Side-chain replacements in a minibinder against a WXG100 family protein

Our target was a WXG100 family type VII secretion target from Micrococcaceae.

Target sequence: MFNATLDSVGAALAEAREAADLAIRELTAIHALTWHTETGQAFIRRSGELAAEINRLCGHITQTQDELLAARRELDELETRILRLQLAA

Starting binder: SLDRLRRRLRRLREEAERIAERFLAIFREFAKADPSFAPAADQAVDFQEKARRRGPSSPEAALVGVVELLAYLLGKFRAFARASAREEEEA

Predicted structure:
């Protein structure tokens, strides 16, 4: 069923968004550590690039959530129109 | 359409997998420079490999699993890095 499928996808997107937010928080905490070795500083530089990638992922998840909401609205409008046609008959 | 939504979910999962793979590569390189992290890096690789060997579930479940794996790996690394940073300060 379309509604059950959209509900399942919506729940998954919300879970994925929460997990991505957690990933960003963990990476931020790693960056807050005091690292004085060259290996630690190299890690900070490379993990900084990773932070940008995770932020892009968050944006793409949000875009998909918006598309899901738009799809729900289209289904609701179509359902309303069908009901009106049935009542007019 | 549902097909377009499923394709987007696959692309999100693939994006998340690439991020997880890049982090794991960084983790493994760090573990080579600091061998005290080697057991944690080996566990992370093993966990990711076992997760990949399980058959595919729905596209949405696959996405959640990969992003949660990424958060788990970062959390695991943070715990070990926090202990390592404390030892540096005390030395």
């Amino acid at each position: 069923m379309f509604n059950a499928t959209l509900d399942s996808v919506g729940a998954a997107l919300a879970e994925a968004r929460e997990a991505a937010d957690l990933a960003i928080r963990e990476l931020t905490a790693i960056h807050a550590l005091t690292w004085h070795t060259e290996t630690g500083q190299a890690f900070i530089r490379r993990s900084g690039e990773l932070a940008a990638e995770i932020n892009r992922l968050c944006g793409h998840i949000t875009q998909t959530q918006d598309e899901l909401l738009a799809a729900r609205r289209e289904l609701d409008e179509l359902e309303t129109r069908i009901l009106r046609l049935q009542l007019a008959a | 359409s549902l097909d377009r939504l499923r394709r987007r979910l696959r692309r999100l999962r693939e994006e998340a997998e690439r991020i997880a793979e890049r982090f794991l590569a960084i983790f493994r390189e760090f573990a080579k420079a600091d061998p005290s992290f080697a057991p944690a890096a080996d566990q992370a690789v093993d966990f990711q490999e076992k997760a990949r060997r399980r058959g595919p579930s729905s596209p949405e479940a696959a996405l959640v699993g990969v992003v949660e794996l990424l958060a788990y790996l970062l959390g695991k690394f943070r715990a070990f890095a926090r202990a390592s940073a404390r030892e540096e300060e005390e030395a």

All structures and binding changes here are a computational model's predictions rather than experimental observations.

We began with R22A/A71V. In the binder's first helix, R22 formed a salt bridge with target E53, while A71, in the third helix, lay against target L22 and A23. The pair was predicted to weaken binding. Alanine touched target L50, and valine traded target A23 for A19. Losing the salt bridge probably hurt, though the bulkier valine could also have contributed.

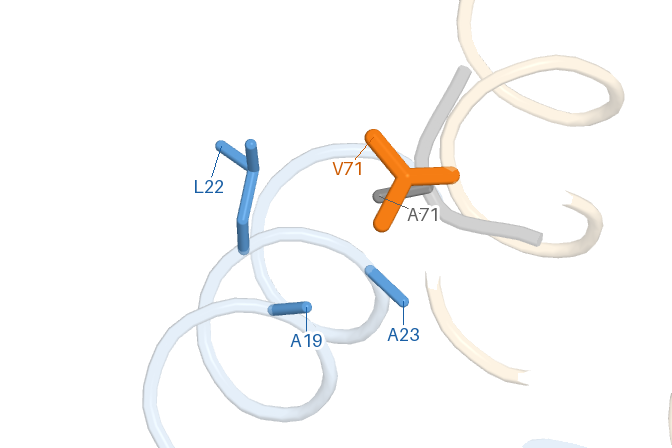
A71V beside target A19, L22 and A23, with the old side chain gray, the new one orange and target residues blue. These views use one predicted model apiece and draw its polar contacts as dashes; some don't hold up in repeat predictions, and the text doesn't count them.

Trial two was V67A/L74I, both in the third helix. V67 covered target A16, A19 and A20, and L74 met target A23 and L27. Predicted binding was reduced. Isoleucine kept leucine's partners and added target E26, but alanine retained only A16, which made the shortened side chain the likelier culprit.

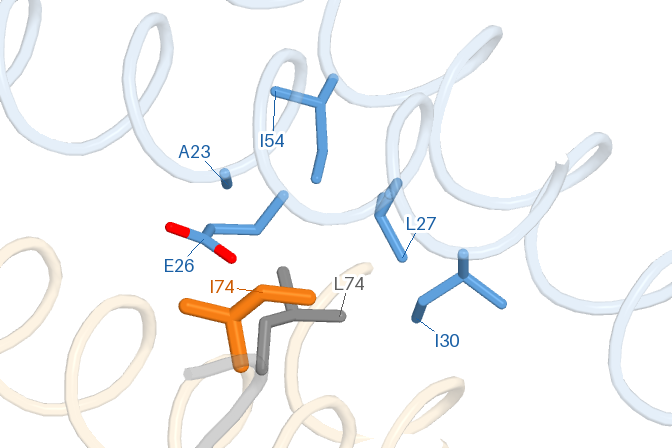
L74I with target A23, E26, L27, I30 and I54.

Next came L70I, where the leucine rested against target A23 and I54. Predicted binding was essentially unchanged. Isoleucine only grazed those residues, so close packing here may have mattered little, or new contacts with target W35 farther along the helix may have compensated.

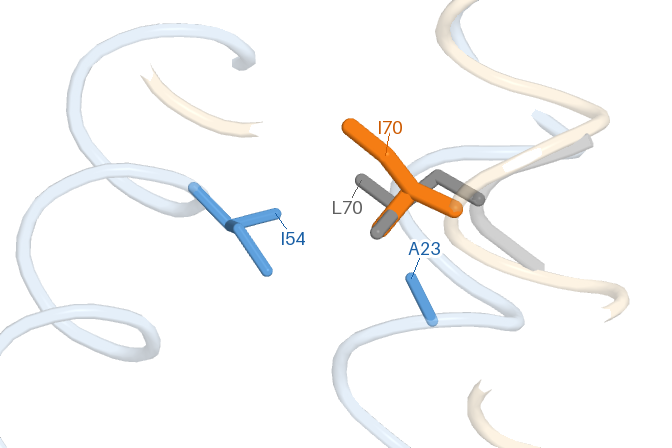
L70I with target A23 and I54.

Trial four, I19H/R22Q, took us back to the first helix. I19 nestled among target L50, E53, I54 and L57, next to R22's salt bridge. This design came out far behind in the prediction. Histidine held only E53, and glutamine merely brushed L50 and E53. A polar ring presumably suited the hydrophobic patch poorly, but the charge pairing disappeared too, so we could not separate the effects.

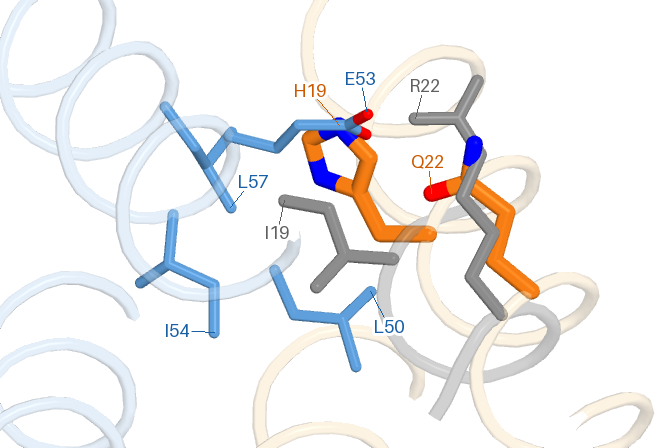
I19H/R22Q with target L50, E53, I54 and L57.

With E89F we moved near the binder's C-terminus, where the glutamate scarcely reached target T34. The replacement was predicted to be neutral. Phenylalanine found no lasting partner, and a large hydrophobic ring presumably offers little without a surface to cover.

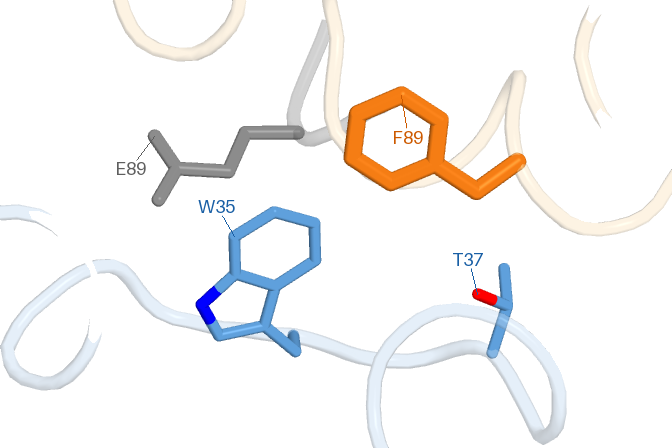
E89F near target W35 and T37, with the old binder laid onto the new pose.

Trial six combined I19L/I26A. I19 sat in the patch around target L50 and L57, and I26, two turns along, leaned on target F43 and R46. The combination was predicted to be deleterious. Leucine lost L57 and alanine lost R46. A poorer fit at either position could have explained the result.

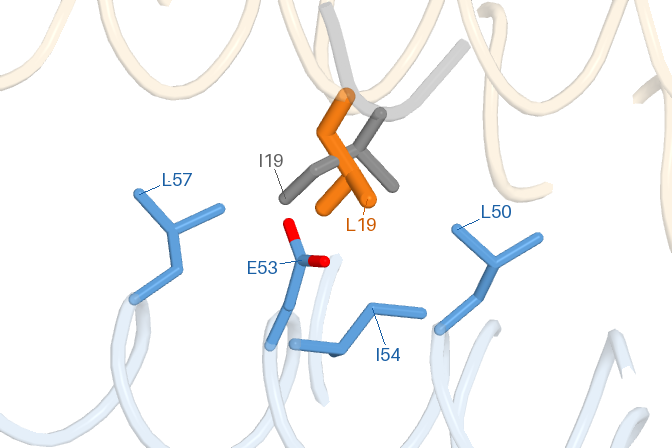
I19L with target L50, E53, I54 and L57.

Then came V64S, at a third-helix valine that touched target A12 and E15. It was predicted to weaken binding greatly. Serine made no persistent contact, and the binder's first helix also lost some packing on target W35, F43 and E53. Valine's methyl groups probably filled a space that a small, polar side chain could not.

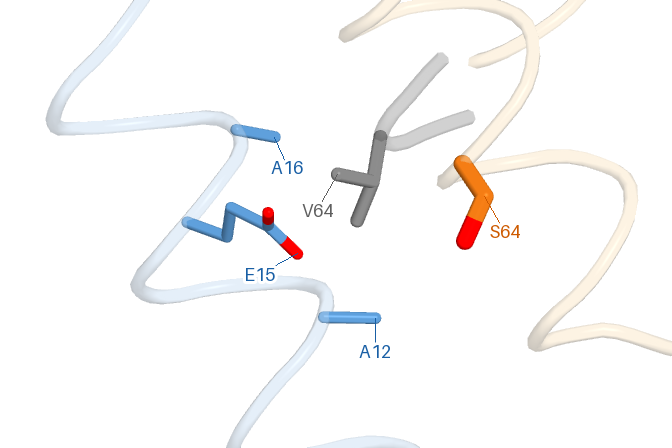
V64S with target A12, E15 and A16.

In trial eight, R82Y, the original arginine lay against L33 in the target's loop. The design came out about level with the baseline in the prediction. Tyrosine met the same leucine, suggesting that a ring could stand in for arginine's carbon chain and that the charge was dispensable.

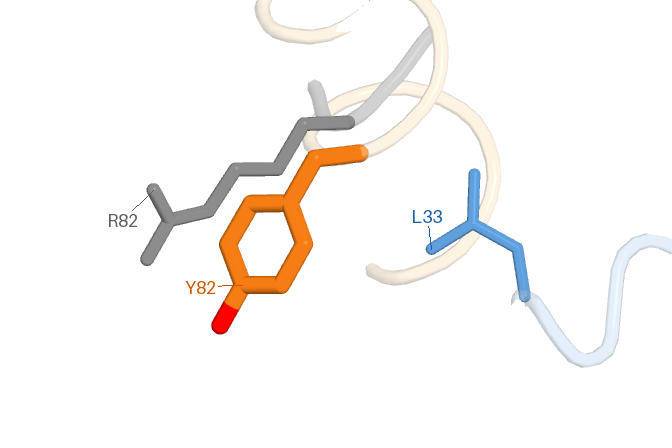
R82Y with target L33.

Trial nine was I19G/F77N. Alongside I19's contacts with target L50, E53, I54 and L57, this involved F77, whose ring sat among target I30, W35 and F43. Predicted binding was sharply reduced. The model could not place the binder reliably, so we had no new contacts to interpret. Stripping hydrophobic bulk from both patches was a plausible cause, and glycine may also have destabilized the helix.

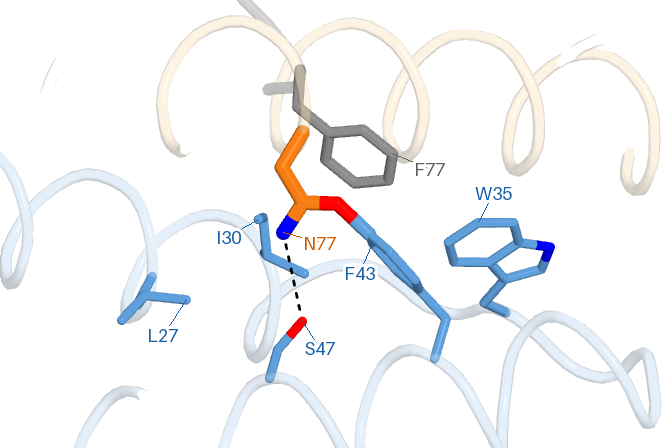
F77N with target L27, I30, W35, F43 and S47.

We then looked at F77H alone, changing the ring within that same cluster of target I30, W35 and F43. It was predicted to be strongly deleterious. Histidine kept only F43. Being aromatic was apparently not enough, and the site seemed to favor phenylalanine's larger, nonpolar face.

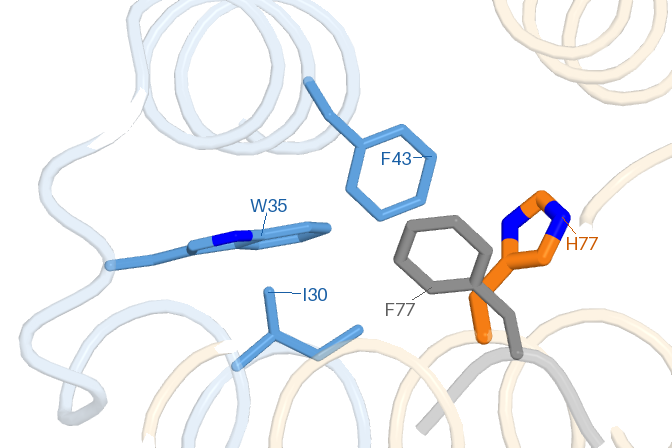
F77H with target I30, W35 and F43.

Trial eleven, S1M/A85Q, involved opposite ends of the binder chain. S1 had no regular partner, and A85, late in the third helix, just skimmed target L33 and T34. The pair was predicted to strengthen binding and became the baseline. Methionine reached target A71, while glutamine settled against L33 and T34. The longer side chains probably extended the interface at its edges, though neither was tested alone.

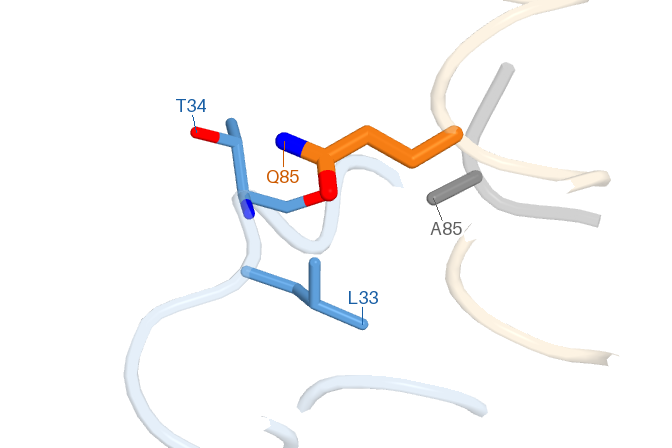
A85Q with target L33 and T34.

On that baseline came F77A/R82G, at the binder residues that met target I30, W35 and F43, and target L33, respectively. The design came out behind in the prediction. Alanine retained only F43, and glycine hardly reached L33. Lost hydrophobic packing again seemed likely, although glycine's share was unknown. Binder F27 and F30 made new contacts nearby, perhaps cushioning the loss.

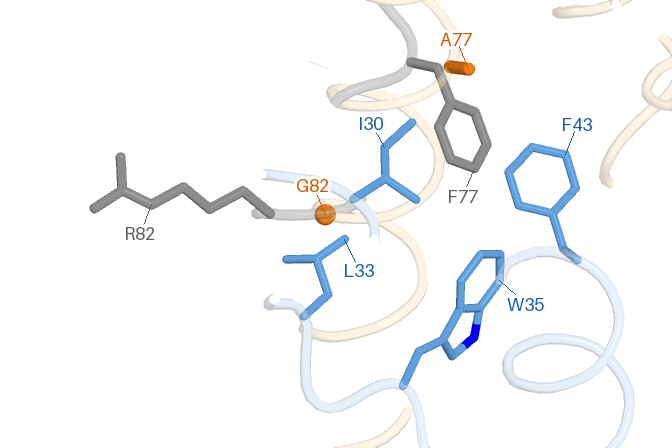
F77A/R82G with target I30, L33, W35 and F43.

Trial thirteen was L12M/I19V, in the first helix. L12 touched target H60, I61 and T64, and in this baseline I19 touched target E53, I54 and L57. Predicted binding was reduced. Methionine kept leucine's contacts and added L57, whereas valine held only E53. Suspicion therefore fell on the shorter valine, though every replacement of I19 had come paired with another.

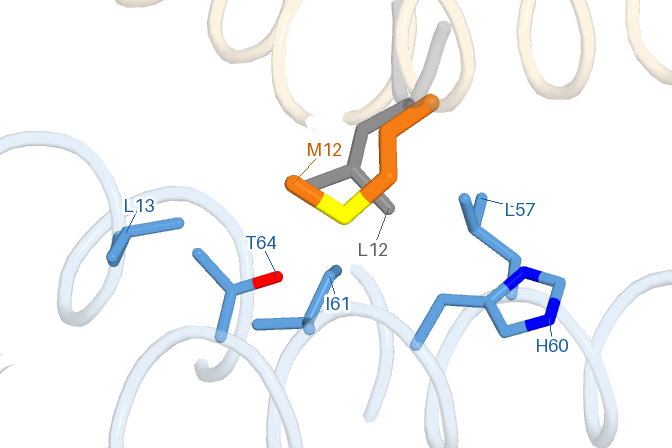
L12M with target L13, L57, H60, I61 and T64.

Next was E60H, in the third helix, where glutamate hydrogen-bonded to target S8 and lay against target V9 and A12. The replacement was predicted to weaken binding. Yet histidine preserved all of those interactions and packed more closely on S8, so the contacts did not explain the outcome.

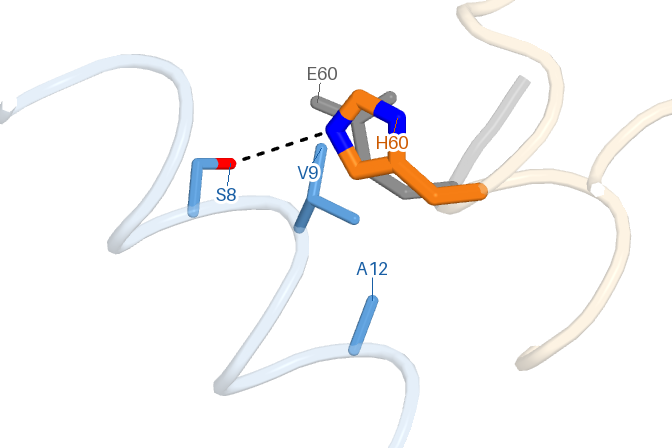
E60H with target S8, V9 and A12.

Trial fifteen, F27Q, concerned a first-helix phenylalanine with no consistent target contact in the baseline. Predicted binding was improved, and the replacement was carried forward. Glutamine did not engage the target either, but binder L2, L9 and I19 gained contacts with target T5, L13 and L50, respectively. The benefit may have been indirect, through a small shift in how the helix sat.

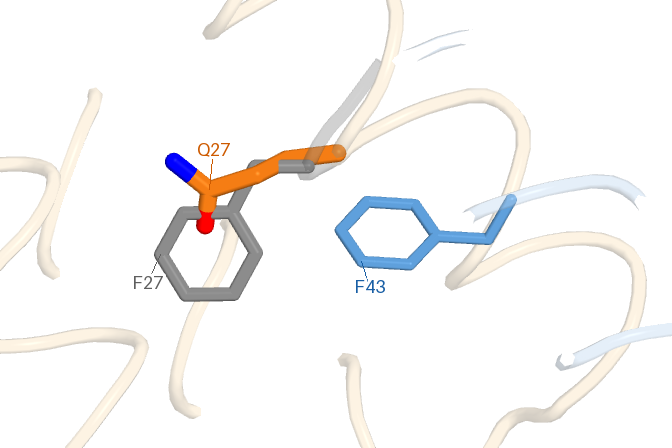
F27Q near target F43.

Trial sixteen took V67A by itself, at the valine spanning target A16, A19 and A20. It came out far behind the baseline in the prediction. Alanine touched only target E15, and binder I19 and I26 lost packing on target L50 and F43. Because the target's alanines are so small, the binder probably had to supply the bulk. That fitted trial two, although the predicted loss had been milder there, with L74I and an earlier baseline.

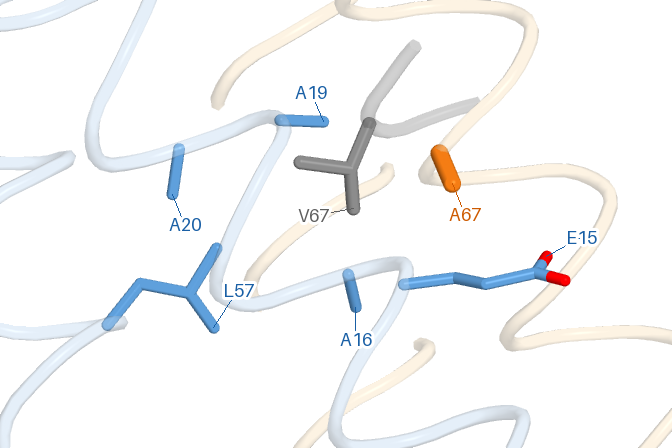
V67A with target E15, A16, A19, A20 and L57.

The best design overall therefore carried S1M/F27Q/A85Q. It came out ahead of the starting binder in the prediction, with a confidently modelled interface.

Final binder: MLDRLRRRLRRLREEAERIAERFLAIQREFAKADPSFAPAADQAVDFQEKARRRGPSSPEAALVGVVELLAYLLGKFRAFARASQREEEEA

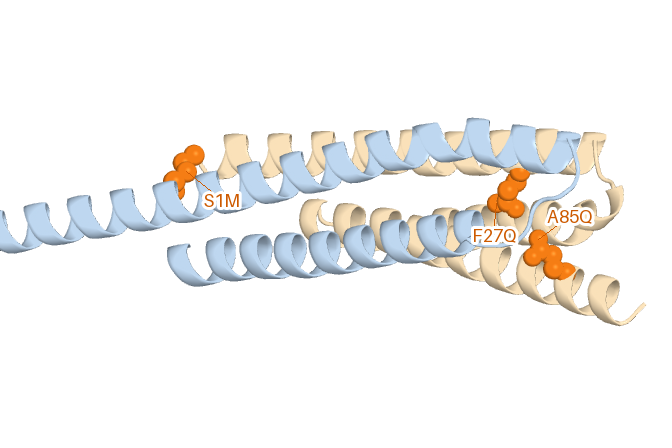
The final complex, with the target pale blue, the binder pale orange and side chains that differ from the start as orange spheres.

So what did this target want from a binder? The predictions favored well-fitted hydrophobic side chains along two helices. The clearest cases were binder V64 and V67, over the target's alanine-rich stretch, and binder F77, among target I30, W35 and F43. Paired replacements also supported keeping binder I19 against target L50, I54 and L57 and, less directly, binder I26 on target F43 and binder R22's salt bridge with target E53.

Toward the edges, the predictions favored binder M1 and Q85 together, glutamine over phenylalanine at 27, and glutamate over histidine at 60. Binder positions 70, 82 and 89 tolerated isoleucine, tyrosine and phenylalanine, respectively, without predicted gain. Above all, the predictions argued against shrinking the central hydrophobic side chains or making them polar.